# Fitting a nanobody to a FeoA-like protein

How does a binder cover an oily patch without stranding the polar groups around it? Our target, a ferrous iron transporter FeoA-like domain-containing protein from a Thermoprotei archaeon, sets leucine, isoleucine, proline and aromatic side chains beside glutamine, asparagine and serine. Hiding the first group from water is usually favorable, while burying the second calls for replacement hydrogen bonds.

The target sequence: MPSLSVNNKVFRITEVRGGLSLLQKLIPFGIYPGAKIKVLSIGRKGVLIEVNNSIVFLDNKIFSKIYYRG

The starting nanobody: QVQLVESGGGLVQAGGSLRLSCAASGYSVSSLHMGWFRQAPGKEREGVAAMIASTGLALYADSVKGRFTISRDKGKNTVYLQMDSLKPEDTATYYCAAVEPGRYSRPWTQWGQGTQVTVSS

Computed backbone of the complex, before any changes:
Amino acid sequence: MPSLSVNNKVFRITEVRGGLSLLQKLIPFGIYPGAKIKVLSIGRKGVLIEVNNSIVFLDNKIFSKIYYRG
Amino acid sequence: QVQLVESGGGLVQAGGSLRLSCAASGYSVSSLHMGWFRQAPGKEREGVAAMIASTGLALYADSVKGRFTISRDKGKNTVYLQMDSLKPEDTATYYCAAVEPGRYSRPWTQWGQGTQVTVSS
């Protein structure tokens, strides 16, 4: 299974699928196309990321809709 | 604290156009994530368009893509929603909303009073 790089690497979000109904909820947390994130921890139920100097937990359903590149 | 005032709503025939305005005071519109939302009677409020503060990236609900355009005018400190090819299902109260980008995330914290758009068939 490919594993995401954690702690040090900054990724840029390229796309968020799920339409504006999802994006309107994520924008206040700084999550949108072009935003920079760090992946801090990958667990069975979701992912901890650092964005906008805050830590956000995203469950697997939400995280699966976020596309990014290093 | 930002204050938002919508205007430009009205009654229009299907296929017509309207331009909504959202005048902001207290903060520059280019420093805020801006959003347009709408709510029809008996339905939940839904996002229609959003604009990201720093980049100006515009985002749209699928139901309005290609018909609606969000834009901003820094000199007038105003955000617009140009609505073309209007359909009866676009009938709703339209709200402008803003989020201040910052060190801590905040929900959409400031809303305007709403402006009614009614599209007749």

Every structure and outcome here is a computed prediction, untested by experiment. Residues are numbered sequentially along each chain, without an antibody numbering scheme. Each design changes the nanobody and is compared with the baseline, the best design so far.

## 1. S105A

Is the S105A variant a stronger binder? No, it is predicted to bind about as well. Binder S105, in the CDR3 loop, rests against target F29, and alanine does the same. The serine hydroxyl therefore seems dispensable here. The starting design remains the baseline.

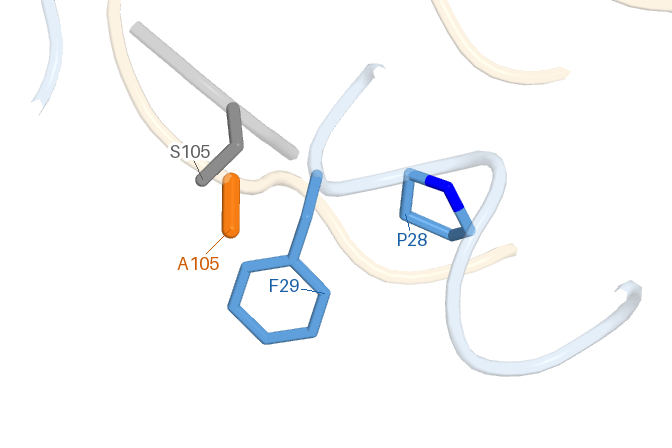
S105A beside target P28 and F29, with the old side chain gray, the new one orange and target residues blue. Throughout, dashed lines are the polar contacts of just the one model drawn; the text counts only contacts that most of the models share.

## 2. I52V/L57F

If the I52V/L57F variant were made, would it lose grip on the target? Yes, its predicted grip loosens greatly. In the baseline's CDR2, I52 lies against target I27 and Y32, and L57 against target P33. The variant cannot be placed reliably, so its contacts are unknown. Valine may leave a gap, or phenylalanine may crowd its neighbors, but we cannot separate the two. Neither is kept.

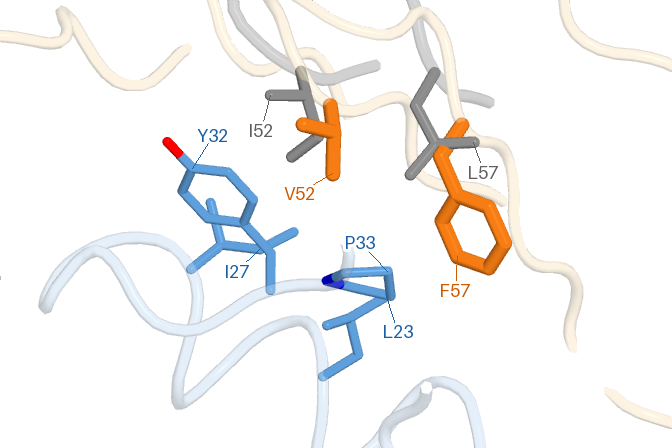
I52V/L57F with target L23, I27, Y32 and P33.

## 3. L59F/G102D

What's L59F/G102D likely to do to binding? The prediction is that it enhances it. In CDR2, L59 meets target L23, whereas phenylalanine spans target L23 and P33; binder L57 gives up its own contact with that proline. In CDR3, G102 has a backbone hydrogen bond to target N52, while aspartate finds no lasting partner.

A broad ring bridging two nonpolar side chains is a tempting explanation, although the changes arrive together and either could contribute. Both enter the baseline.

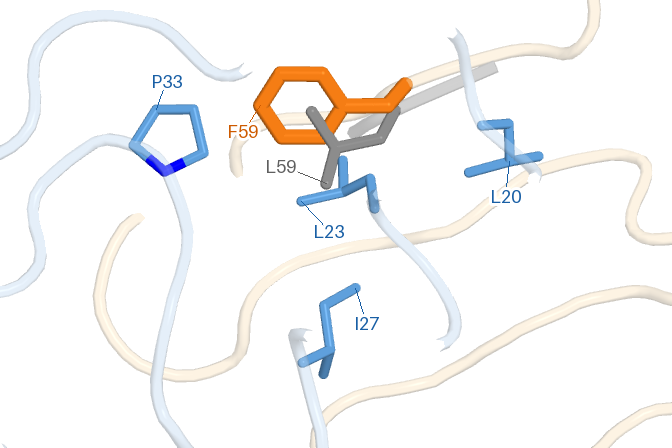
L59F among target L20, L23, I27 and P33.

## 4. H33I

Is the H33I variant a stronger binder? No, it is predicted to be far weaker. Binder H33, in CDR1, sits against target I27 and Y32, and isoleucine keeps both partners. Elsewhere, though, framework G47 loses its backbone hydrogen bond to target Q24, binder I52 leaves target I27, and binder V99 leaves target P28.

New CDR2 contacts with target P33 and V16 apparently fail to compensate. Replacing a flat ring with a branched side chain probably disturbs how the whole binder sits. H33 stays.

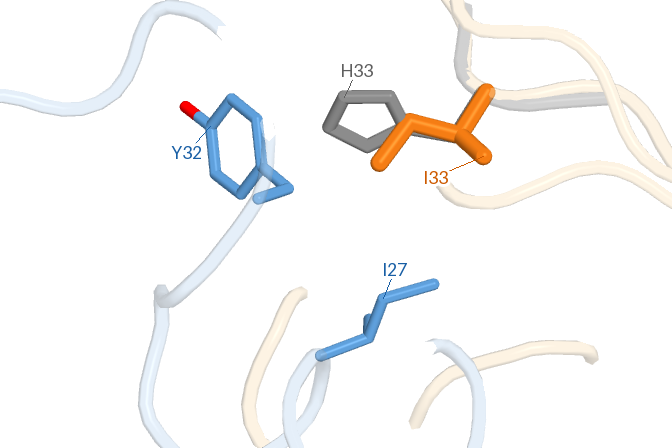
H33I near target I27 and Y32, with the old binder laid onto the new pose.

## 5. F59G

Would an F59G variant lose its grip? Yes, the modelled grip loosens sharply. The ring that joined target L23 and P33 is gone, and glycine only grazes target L20. The backbone hydrogen bond to target Q24 shifts from binder G47 to A49, and binder S105 leaves target F29.

Although binder L57 regains target P33, it seems a poor substitute for the ring. Glycine may also make the backbone more flexible. We keep F59.

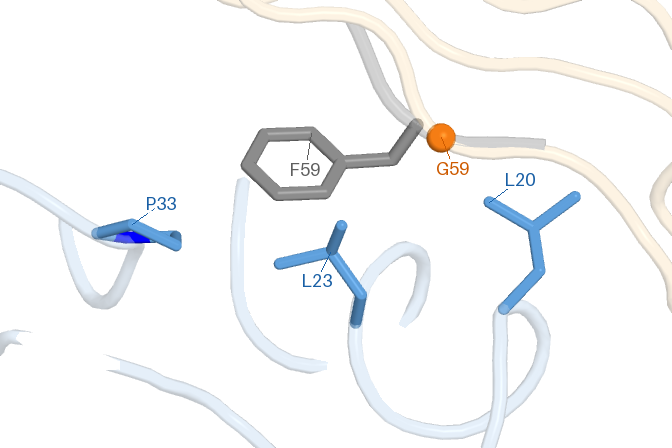
F59G with target L20, L23 and P33.

## 6. S105Q/P107Y

What should we expect S105Q/P107Y to do to binding? Likely enhance it, according to the prediction. In this baseline, S105 touches target F29 and shares a backbone-to-backbone hydrogen bond with target P28. Glutamine instead leans on that proline, while binder R106 takes up target F29 and binder P101 gains a backbone hydrogen bond to target N52.

Position 107 only skims target P28, as proline or as tyrosine. The benefit may come from a resettling of CDR3, with neither change isolated as the cause. Both are carried forward.

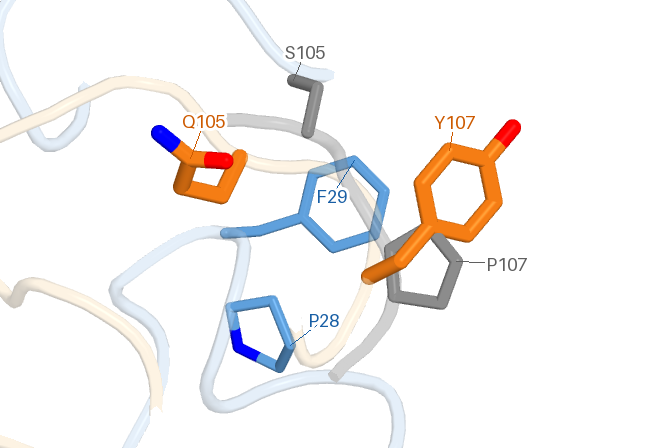
S105Q/P107Y beside target P28 and F29.

## 7. L57V/Y104A

Does L57V/Y104A make a stronger binder? No, its computed binding is about the same. Binder position 57 has no persistent contact before or after. In CDR3, Y104 lies against target F29 and S54, which alanine merely brushes. A large ring can apparently touch the target without being essential, at least alongside L57V. The baseline stands.

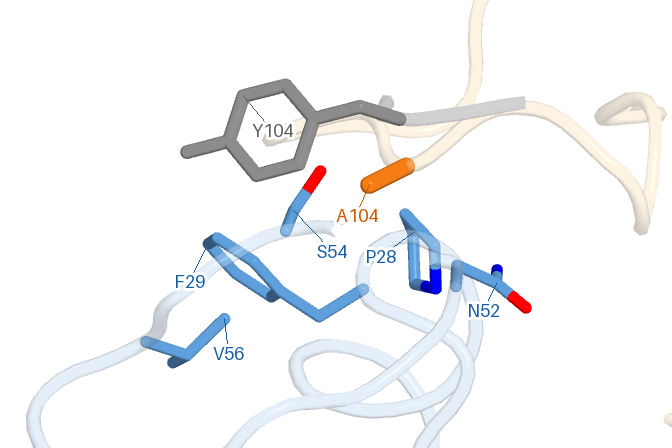
Y104A with target P28, F29, N52, S54 and V56.

## 8. P101N

If we made P101N, would the nanobody lose grip? No, its expected grip stays much the same. Binder P101 makes a backbone hydrogen bond to target N52; asparagine loses it and only grazes target Y32. Binder Q105 also leaves target P28, but binder Y104 gains target V56 and binder W108 adds packing against target Q24. The gains and losses may cancel. Proline remains.

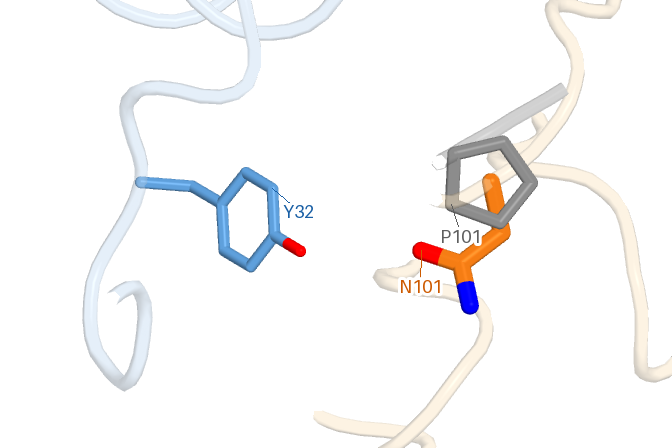
P101N near target Y32.

## 9. S54R/F59W

What's S54R/F59W likely to do to binding? Next to nothing, the prediction says. Binder position 54, in CDR2, finds no regular partner as serine or arginine. Tryptophan at 59 covers target L23 and P33 just as phenylalanine does, while binder P101 loses its bond to target N52. This patch seems to accept either aromatic, with no evident reward for the larger one. Neither change is adopted.

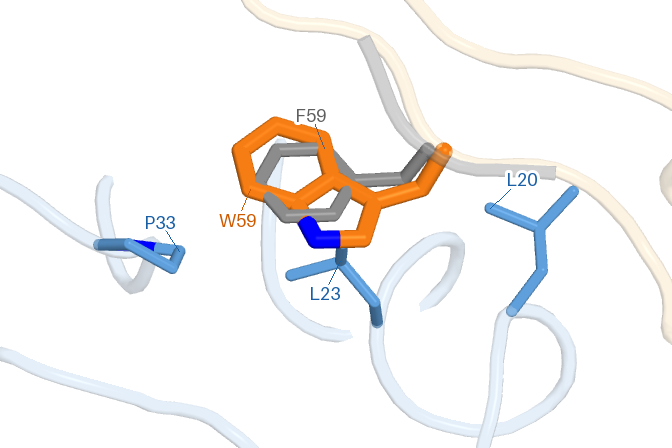
F59W against target L20, L23 and P33.

## 10. E100K

Is the E100K variant a stronger binder? Yes, it is predicted to be stronger. Yet neither glutamate nor lysine at this CDR3 position holds a contact with the target, so direct contacts do not explain the gain.

Nearby, the backbone hydrogen bond to target N52 passes from binder P101 to D102, and binder R103 settles against target N53. Binder Y104 and Q105 release target S54 and P28, respectively. Reversing the charge may reshape the loop or improve longer-range electrostatics. K100 joins the baseline.

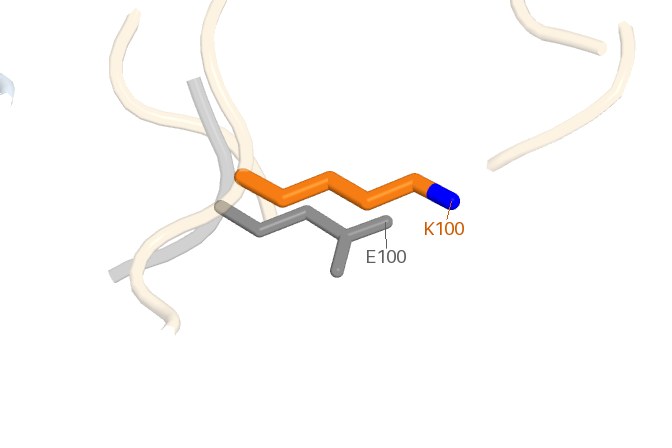
E100K, with no target residue close enough to be drawn.

## 11. W108S

Would W108S cost the nanobody its grip? Yes, the predicted grip becomes far looser. W108, in CDR3, does two jobs: it lies against target I27 and P28, and it donates a hydrogen bond to the backbone of target Q24. The serine variant has no trustworthy bound arrangement to inspect, but so short a side chain probably cannot do either job. Tryptophan stays.

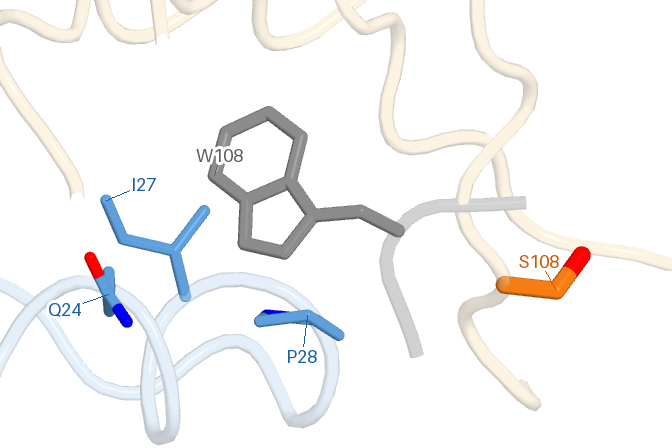
W108S near target Q24, I27 and P28, with the variant laid onto the earlier design's pose.

## 12. H33Y/F59W

How is H33Y/F59W likely to affect binding? It is expected to diminish it. Tyrosine keeps histidine's partners, target I27 and Y32, and adds target G30. Tryptophan extends from target L23 and P33 to I27 and Y32, while binder I52 loses target I27.

Two enlarged rings may be competing for the same surface. Since F59W was tolerated in design 9, suspicion falls on tyrosine or the combination, though neither is proven responsible. The baseline is unchanged.

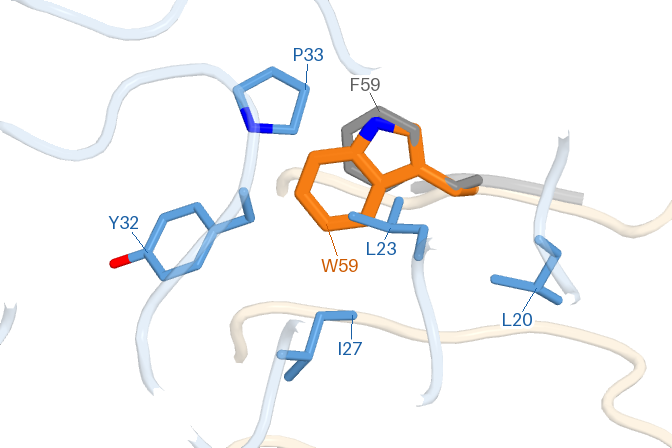
F59W among target L20, L23, I27, Y32 and P33.

## 13. P101Q/R106D

Is P101Q/R106D a stronger binder? No, it is modelled as weaker. Binder P101 scarcely reaches target N52, whereas glutamine takes over the backbone hydrogen bond from binder D102. Aspartate at 106 still meets target F29, as arginine did. Binder R103 loses target N53, although binder Y104 and Q105 gain contacts.

With E100K in mind, we might suspect that added negative charge is unwelcome in parts of CDR3. G102D belonged to an improvement, however, so this is no general rule. Both changes are dropped.

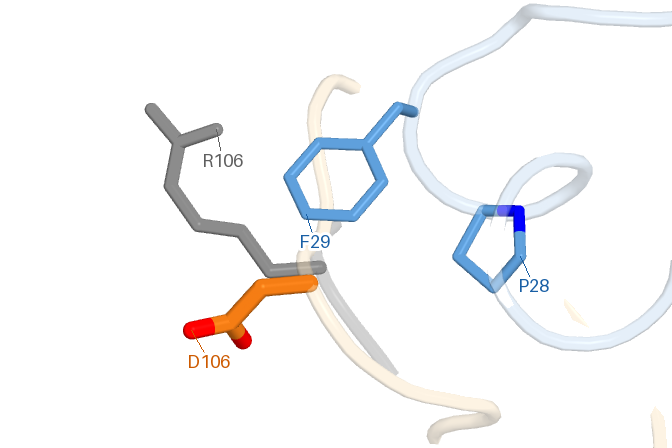
R106D beside target P28 and F29.

## 14. F59L/R103F

If F59L/R103F were made, would it lose grip? Yes, its computed grip loosens. Leucine only brushes target L23 and P33, where phenylalanine sat snugly, and binder L57 returns to that proline. At 103, arginine's contact with target N53 gives way to glancing contacts with target N52, N53 and S54. Leucine may underfill the oily patch, and phenylalanine may suit the polar edge poorly. We keep neither.

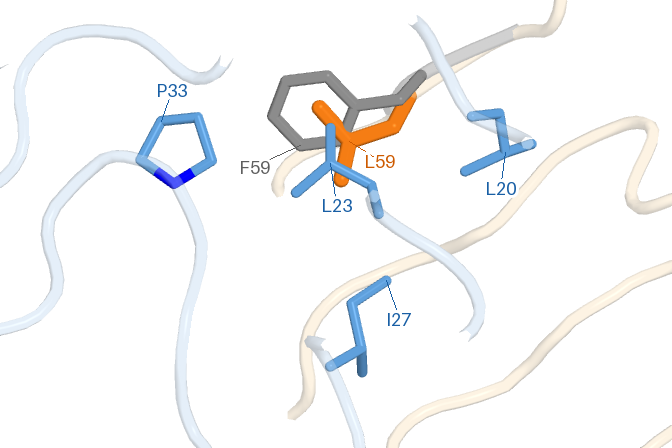
F59L with target L20, L23, I27 and P33.

## 15. F59N/Y107A

What's F59N/Y107A likely to do to binding? Diminish it, by the prediction. Asparagine at 59 retains target L23 but loses target P33, while position 107 only skims target P28 either way. CDR3 contacts also shuffle, with binder R103 leaving target N53. A small polar amide is plausibly a poor cover for nonpolar side chains, though the missing tyrosine could matter too. The baseline holds.

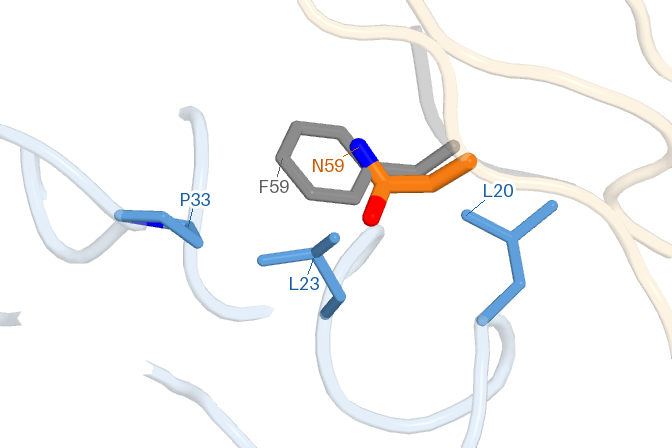
F59N near target L20, L23 and P33.

## 16. D102G/Q105S

Is the D102G/Q105S variant a stronger binder? No, it is predicted to be weaker. Both changes restore starting residues. Glycine loses the backbone hydrogen bond that D102 makes to target N52, and binder R103 loses target N53. Position 105 makes only light contact with target P28 and F29 in both designs.

Glycine made that bond in the starting design, so its effect seems to depend on the surrounding loop, and the serine may share responsibility. D102 and Q105 stay.

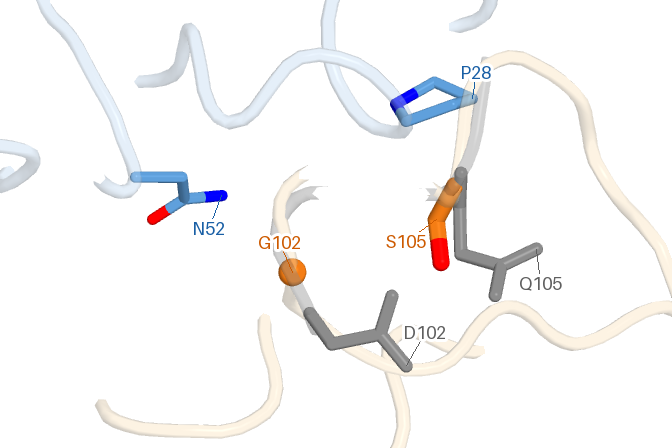
D102G/Q105S with target P28 and N52.

## What the target asks of a binder

The best design overall is design 10, carrying L59F/E100K/G102D/S105Q/P107Y. It is predicted to bind far better than the starting nanobody, and its interface is modelled with confidence.

Its sequence: QVQLVESGGGLVQAGGSLRLSCAASGYSVSSLHMGWFRQAPGKEREGVAAMIASTGLAFYADSVKGRFTISRDKGKNTVYLQMDSLKPEDTATYYCAAVKPDRYQRYWTQWGQGTQVTVSS

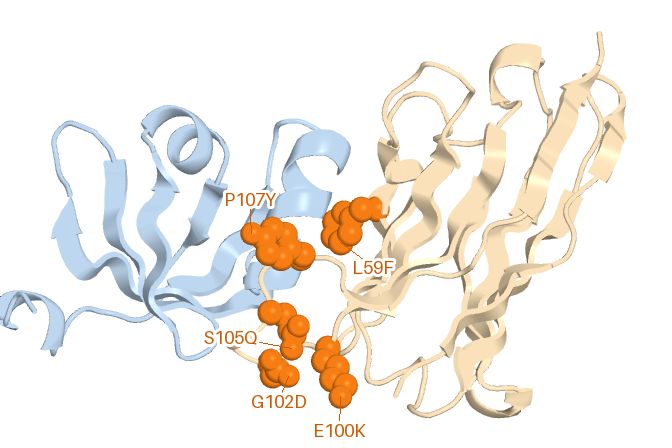
The whole final complex, with the target pale blue, the binder pale orange and the side chains that differ from the start as orange spheres.

The predictions favor well-fitted rings over the target's nonpolar surface. At binder position 108, they favor tryptophan, covering target I27 and P28 while bonding to the backbone of target Q24. At 59, they favor phenylalanine across target L23 and P33, with tryptophan tolerated in one setting. At 33, histidine fares best against target I27 and Y32, which binder I52 also touches. Binder F37 and G47 meet target Q24, and binder V99 meets target P28, though these positions were never varied.

Along the rest of CDR3, the favored arrangement has lysine at 100, a backbone hydrogen bond from D102 to target N52, and arginines at 103 and 106 against target N53 and F29. Binder positions 101, 104 and 105 appear more forgiving, depending on their neighbors.

The predictions argue against stripping the rings from 59 or 108, replacing H33 with a branched side chain, enlarging 33 and 59 together, or pairing I52V with L57F. They also counsel care with CDR3 charge, even where a side chain has no lasting contact with the target.